Engineer: A glutamate sits at the rim of a hydrophobic patch on FliS, the flagellar secretion chaperone from Bacillota, and our antibody Fv is modelled against that site.

The target sequence is: MAPNNAYAQYRENSVYTAAPEDLMLMLYNGLVKFLMQAQMSICDKRIEKAGECIIKAQDIISEFRYTLDRKYEISCQLDLLYDYMHRRLVEANIKKDEEIVKEILGHAKELRDTWENASKLAKQQQKKSADTQMAK

The starting antibody is: VH: QVQLVQSGAEVKKPGASVKVSCKASGYTFRKVLINWVRQAPGQGLEWMGWIYPKFGLTDYAQKVQGRVTMTADTSTSTAYMDLRSLRSDDTAVYYCARSLRYRTRSGMDVWGQGTTVTVSS VL: DIVMTQTPLSLSVTPGQPASISCKSSQSLIDGLGVSALYWYLQKPGQPPQLLIYEGSNRASGVPDRFSGSGSGTDFTLKISRVEAEDVGIYYCMQELFIPLTFGQGTKVEIK

Modelled complex:
Amino acid sequence: MAPNNAYAQYRENSVYTAAPEDLMLMLYNGLVKFLMQAQMSICDKRIEKAGECIIKAQDIISEFRYTLDRKYEISCQLDLLYDYMHRRLVEANIKKDEEIVKEILGHAKELRDTWENASKLAKQQQKKSADTQMAK
Amino acid sequence: QVQLVQSGAEVKKPGASVKVSCKASGYTFRKVLINWVRQAPGQGLEWMGWIYPKFGLTDYAQKVQGRVTMTADTSTSTAYMDLRSLRSDDTAVYYCARSLRYRTRSGMDVWGQGTTVTVSS
Amino acid sequence: DIVMTQTPLSLSVTPGQPASISCKSSQSLIDGLGVSALYWYLQKPGQPPQLLIYEGSNRASGVPDRFSGSGSGTDFTLKISRVEAEDVGIYYCMQELFIPLTFGQGTKVEIK
């Protein structure tokens, strides 16, 4: 199964997480921010800062895993992706490997963009429902 | 016992800044949001923004964007709201309030006592 | 922004009689889990607001059972089955679906 198919299912099934949509967007933006800071810190040889940023990124990933509603199959697929990202970041922190951070940053941006699009679609659907109720 | 205790009343001149503190006790700071809500005299409640203290991540209401900075110190379980370039219409009682954000949207279930900020020449 | 409209803005109630407050949102408040992100607060004179109802219909800890919340989507109601003197204050609805979080204008409840 292609990774894009899992993201497409995530977009269509964005309601399977326990966290509010705007909190999830805040956390995805934070994840991207901390990974970018980690990448820059490795390049600048600021090793302690890089470690701090990687740990913050891992903690956000743990928050995502904690919010998953496990009774849905798509949540299990997302959990596998989050687990992969966490494990790669452990390796990145041990090795101070900028290329691993870059890989995980790519995943983080894709997840954020997917969530943002799903949130816009959900807002559109809820506005349509409210307009229908008010028209009656 | 879960509590939010805020810093004392402030009187400021237009153009100054104010920093209100909000100290939490009786719970972990880990999985809460700290909201800041203000109430002008005789007016309703206005949400200003929130902070996730564990990560230092914030969202601000557009009306105060650019003038407000919300911070948190997890080692002291204290949140701060810094409002700059004060105007007379910033005169209000400023509340901090926590939200629990895991599995159930609790709403703002614990509120500080409020901090009166008066802006006058 | 989601606009929250309360009616009435003021209520004068004989002790022991029921009271009812309406809150309407400009869009549906149903979240991704099918739950209404609608909250009721009471602000007693000289006090900070206190949570009464969360997620449309659930009473917060320590709130008497004479308070009840109902409704879904865009139309919500807070009912007080028998108003007591301690219930005096301003009642606010609030939505927590999307930032900015927004409150209704408030309903002042008084005893006559």

How do they meet?

Analyst: That glutamate, target Glu63, forms a hydrogen bond with heavy-chain Tyr52 and a salt bridge with heavy-chain Lys54. The heavy chain also covers target Leu23, Met26 and Leu27, while the light chain reaches target Asp22, Lys123 and Gln126. Numbering runs sequentially along each chain, without an antibody scheme. Every structure and outcome here comes from computing and comparing models, with nothing measured.

Engineer: With the start as the parent sequence, what does heavy-chain Y102T with light-chain I99Y do?

Analyst: Tyr102 in CDR-H3 rests on target Tyr66, and Ile99 in CDR-L3 lies against target Asp22, bonding to it through the backbone. The pair comes out behind in the prediction. Thr102 only grazes the target, while Tyr99 keeps the bond and adds target Pro20. Lost packing or extra bulk could be responsible.

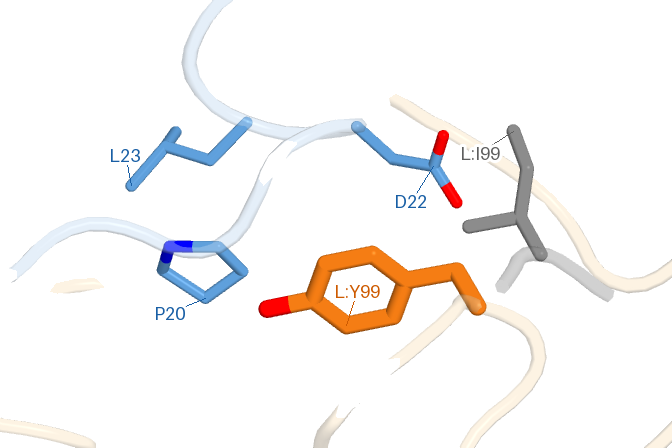
Light-chain I99Y is shown near target Pro20, Asp22 and Leu23, with the old side chain gray, the new one orange and target residues blue. Only one of the repeated predictions is pictured each time, with dashes for its possible hydrogen bonds; the discussion ignores those that don't recur across predictions.

Engineer: What about heavy-chain Y102G with light-chain F98E?

Analyst: Tyr102 meets target Tyr66, and Phe98 in CDR-L3 leans on target Lys123. The prediction is about level, so the parent sequence stays. Gly102 brushes target Pro20, Glu98 has no lasting contact, and the antibody shifts position. Neither ring seems indispensable.

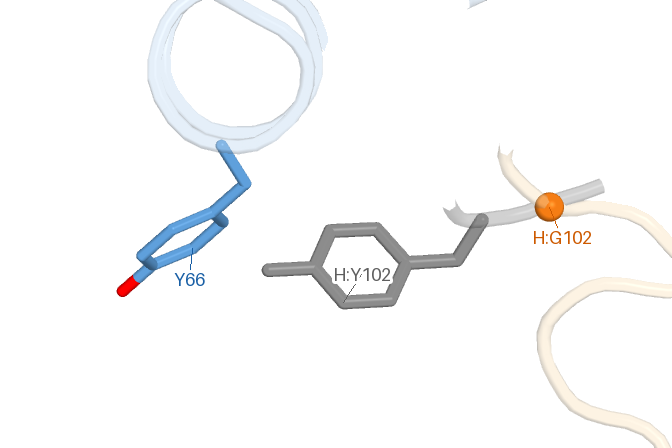
Heavy-chain Y102G is shown beside target Tyr66.

Engineer: And heavy-chain L100P/M108L?

Analyst: Neither CDR-H3 residue has a steady target contact. This trial comes out ahead and becomes the parent sequence. The new residues also stay off the target, but heavy-chain Tyr102 now reaches target Ala19. Proline restricts the backbone and may help shape the loop, though either swap could be responsible.

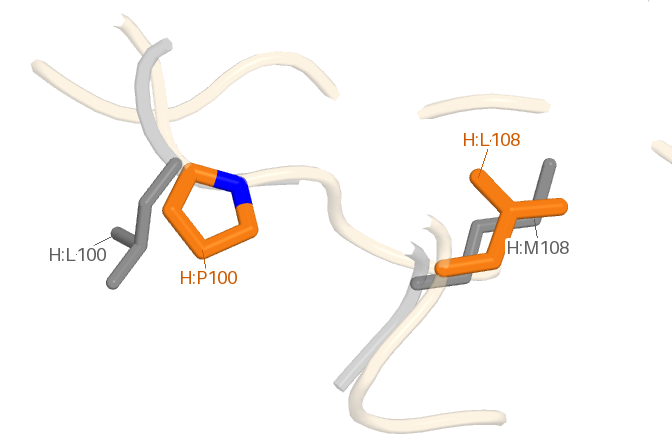
Heavy-chain L100P/M108L is shown with no target residue close enough to draw.

Engineer: How does heavy-chain F55M with light-chain I99L fare?

Analyst: Phe55 in CDR-H2 nestles against target Leu27, Asp59, Ile60 and Glu63, and Ile99 holds target Asp22. The variant falls far behind. It has no reliable placement, so new contacts cannot be read. Both swaps remain hydrophobic, which suggests that shape matters at one or both positions.

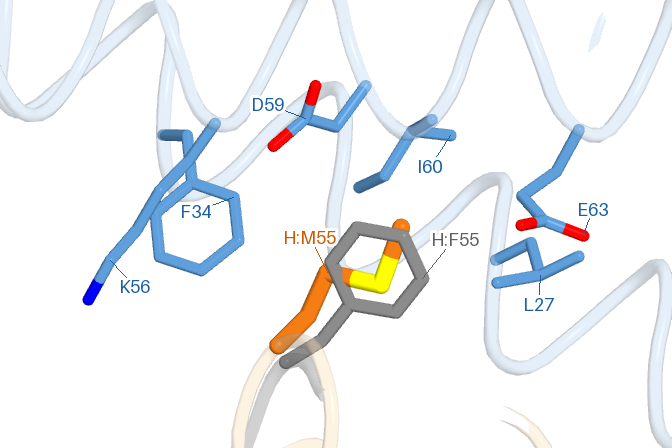
Heavy-chain F55M is shown among target Leu27, Phe34, Asp59, Ile60 and Glu63.

Engineer: What happens with heavy-chain F55V/L57W?

Analyst: Phe55 covers that same patch, and its CDR-H2 neighbour Leu57 lies over target Met26, Leu27, Gly30 and Phe34. The prediction puts this far behind, with no dependable pose. Valine may leave a gap, and tryptophan may crowd the helix.

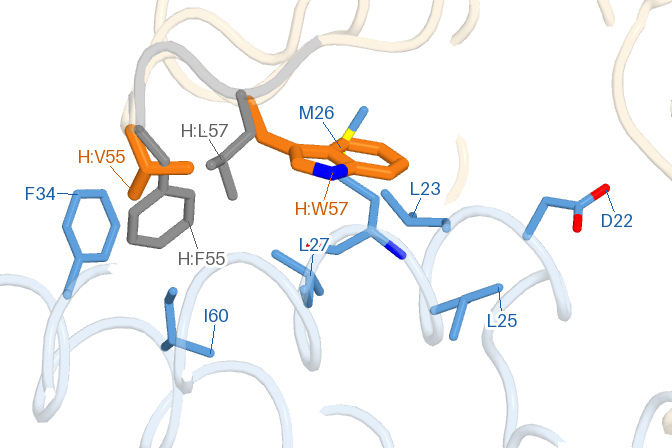
Heavy-chain F55V/L57W is laid onto the earlier design's pose, near target Met26, Leu27, Phe34 and Ile60.

Engineer: And light-chain L33S/S36N?

Analyst: In CDR-L1, Leu33 skims target Thr17 and Ala18, while Ser36 has no regular partner. The pair comes out ahead and is carried forward. Neither new residue settles on the target, but light-chain Ser28 gains a hydrogen bond to target Gln126, and light-chain Leu97 packs there too. Light-chain Thr74, in the framework, gains a backbone hydrogen bond to target Gln133. The benefit therefore looks indirect, perhaps through how the loop sits.

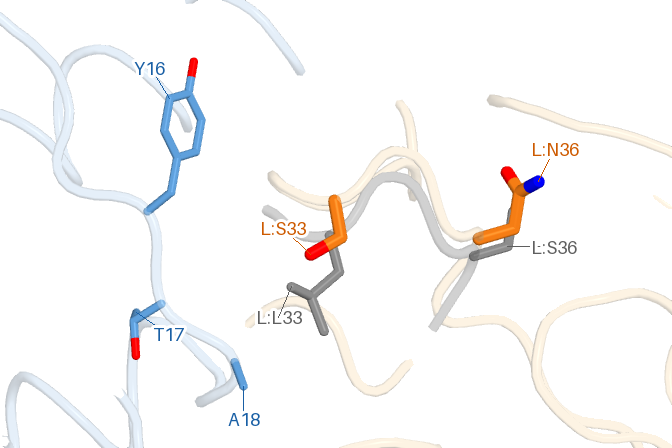
Light-chain L33S/S36N is shown near target Tyr16, Thr17 and Ala18.

Engineer: What of heavy-chain L57H with light-chain F98S?

Analyst: Leu57 covers the patch around target Gly30, and Phe98 touches target Glu21 and Lys123. This lands far behind the new parent sequence, and its placement is uncertain. Polar histidine plausibly suits that greasy patch poorly, although the serine may contribute.

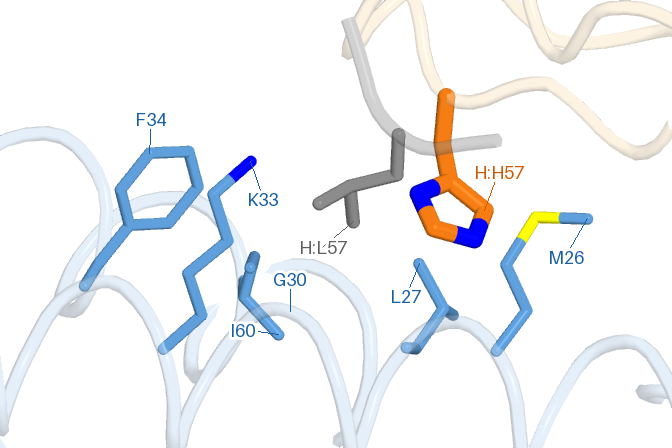
Heavy-chain L57H is shown with target Met26, Leu27, Gly30 and Phe34.

Engineer: How about light-chain S28D/F98L?

Analyst: Ser28 in CDR-L1 hydrogen-bonds to target Gln126, including backbone to backbone, and Phe98 lies against target Glu21 and Lys123. These swaps come out far behind. Asp28 loses hold of the target, Leu98 makes only glancing contact, and the recently gained light-chain Thr74 and Leu97 contacts disappear. A charge at position 28 may unsettle this cluster.

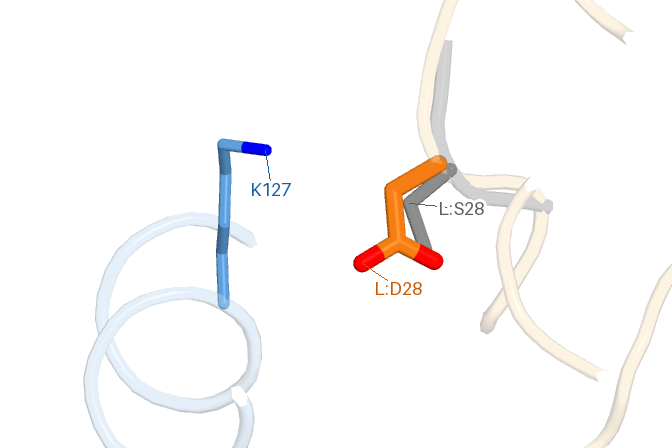
Light-chain S28D is shown near target Lys127, with the old binder laid onto the new pose.

Engineer: And heavy-chain F55K with light-chain F98Q?

Analyst: Phe55 sits on target Leu27, Asp59 and Ile60, and Phe98 on target Glu21 and Lys123. In the prediction, the pair drops far behind. No trustworthy pose emerges. Despite the acids nearby, lysine probably cannot replace a ring's broad packing surface, though its effect is not isolated.

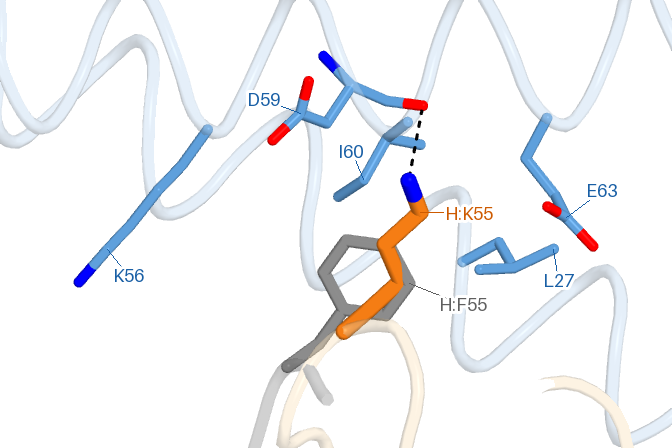
Heavy-chain F55K is shown among target Leu27, Lys56, Asp59, Ile60 and Glu63.

Engineer: What does heavy-chain L33I with light-chain L97G do?

Analyst: This Leu33, in CDR-H1, touches target Leu23, and Leu97 in CDR-L3 touches target Gln126. The variant comes out behind. Both replacements make only faint contact, the pose moves, and light-chain Ser28 loses its bonds to target Gln126. Either leucine may help seat the antibody.

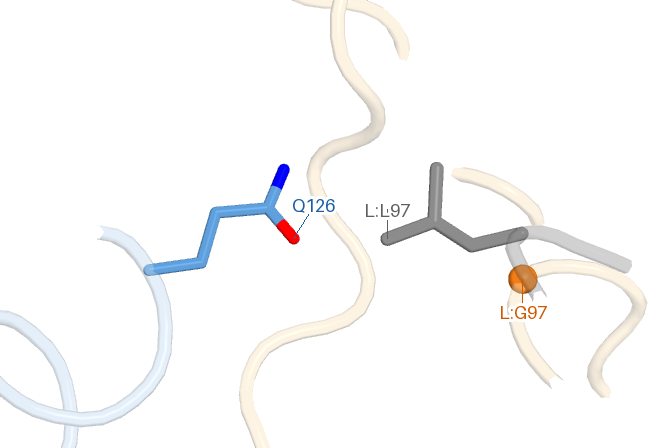
Light-chain L97G is shown beside target Gln126.

Engineer: How does heavy-chain R101V with light-chain F98R compare?

Analyst: Arg101 in CDR-H3 rests on target Leu23, and Phe98 on target Glu21 and Lys123. It is roughly a tie, and the parent sequence stands. Val101 keeps the packing. Arg98 forms a salt bridge with target Glu21 and a hydrogen bond with target Gln126, but sits near the like charge of target Lys123. Other light-chain contacts with Gln126 are lost, so gains and costs may cancel.

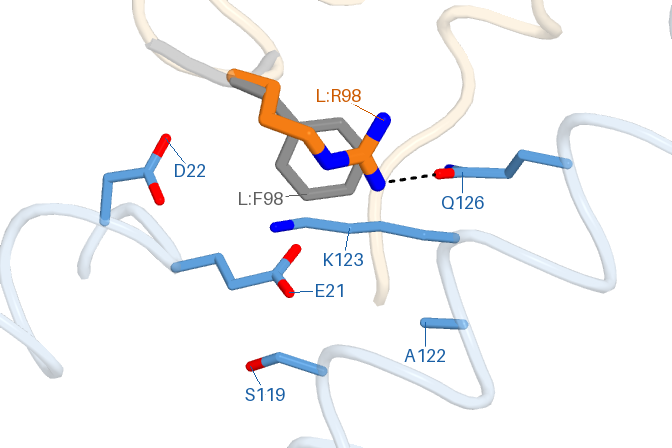
Light-chain F98R is shown with target Glu21, Asp22, Lys123 and Gln126.

Engineer: And heavy-chain Y52K/Y102L?

Analyst: Both tyrosines hydrogen-bond to target Glu63. Tyr52 in CDR-H2 also covers target Leu23, Met26 and Leu27, while Tyr102 spans target Ala19, Leu23, Tyr66 and Thr67. The prediction places this trial behind. Lys52 makes a salt bridge to target Glu63 but lacks the ring's packing, and Leu102 just grazes target Thr67. A charge pair apparently does not repay the lost surface.

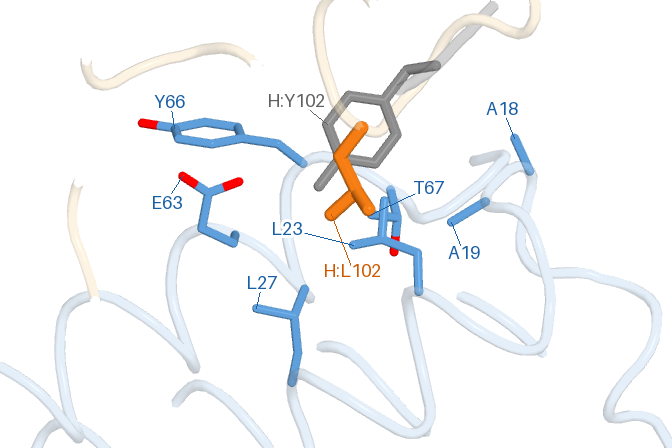
Heavy-chain Y102L is shown near target Ala19, Leu23, Glu63, Tyr66 and Thr67.

Engineer: What about light-chain F98E/I99K?

Analyst: Phe98 contacts target Glu21 and Lys123, and Ile99 target Asp22. This pair finishes far behind. Glu98 gains a salt bridge to target Lys123, but Lys99 keeps only the backbone bond, and light-chain Ser28 loses its bonds to target Gln126. F98E appeared in an earlier tie, so suspicion falls on I99K, although the background differs.

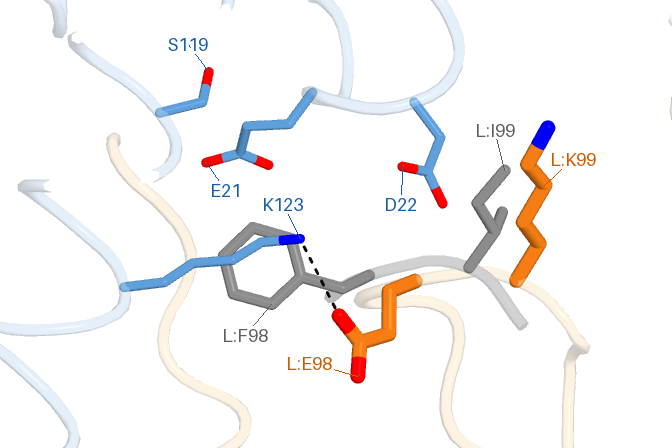
Light-chain F98E/I99K is shown with target Glu21, Asp22, Ser119 and Lys123.

Engineer: And heavy-chain Y102W with light-chain F98R?

Analyst: Tyr102 has its broad footprint around target Glu63 and Tyr66, and Phe98 meets target Glu21 and Lys123. The result is about even, so neither swap is kept. Trp102 only skims target Tyr66, while Arg98 bonds to target Gln126 beside the positive Lys123. The contacts do not explain why losing so much packing costs so little.

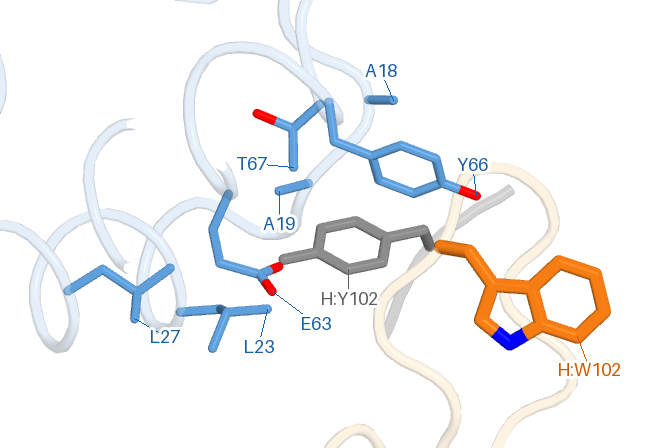
Heavy-chain Y102W is shown near target Ala19, Leu23, Glu63, Tyr66 and Thr67.

Engineer: What happens with heavy-chain R103M/T104S?

Analyst: Neither CDR-H3 residue touches the target consistently. The variant comes out ahead in the prediction and becomes the parent sequence. Met103 settles against target Leu23, Leu27 and Thr67, Ser104 brushes target Pro20, and heavy-chain Arg105 gains a salt bridge to target Glu21. Heavy-chain Arg101 and Tyr102 give up target Leu23. Flexible, nonpolar methionine may cover that patch better, but the two swaps share the credit.

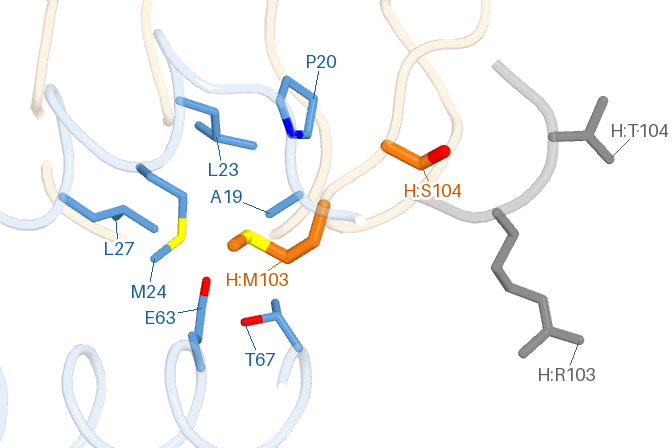
Heavy-chain R103M/T104S is shown near target Pro20, Leu23, Leu27 and Thr67, with the old binder laid onto the new pose.

Engineer: Which design leads overall?

Analyst: The one carrying heavy-chain L100P/R103M/T104S/M108L and light-chain L33S/S36N. It comes out far ahead of the start, with a confidently predicted interface.

Its sequence is: VH: QVQLVQSGAEVKKPGASVKVSCKASGYTFRKVLINWVRQAPGQGLEWMGWIYPKFGLTDYAQKVQGRVTMTADTSTSTAYMDLRSLRSDDTAVYYCARSPRYMSRSGLDVWGQGTTVTVSS VL: DIVMTQTPLSLSVTPGQPASISCKSSQSLIDGSGVNALYWYLQKPGQPPQLLIYEGSNRASGVPDRFSGSGSGTDFTLKISRVEAEDVGIYYCMQELFIPLTFGQGTKVEIK

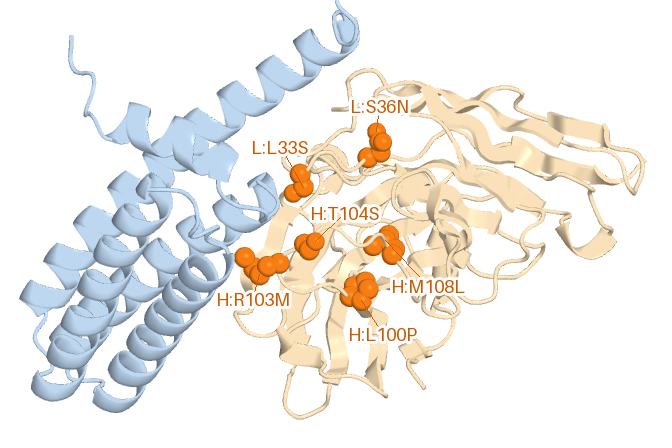
The whole final complex is shown with the target pale blue, the binder pale orange and side chains that differ from the start as orange spheres.

Engineer: So what does this target want from a binder?

Analyst: The predictions favor hydrophobic cover over target Leu23, Met26, Leu27, Phe34 and Ile60. The heavy chain supplies it with rings at Tyr52 and Phe55 and nonpolar chains at Leu33, Leu57 and Met103. At the rim, heavy-chain Tyr52 and Lys54 pair with target Glu63, and heavy-chain Arg105 with target Glu21. On the light chain, they favor branched Ile99 against target Asp22, with small, neutral Ser28 and bulkier Leu97 near target Gln126.

Heavy-chain Tyr102 and light-chain Phe98 look more tolerant, and loop residues away from the target can matter too. Because every swap comes paired, these preferences are inferences. The predictions argue against replacing heavy-chain Phe55, heavy-chain Leu57 or light-chain Ile99, and against trading hydrophobic packing for a salt bridge.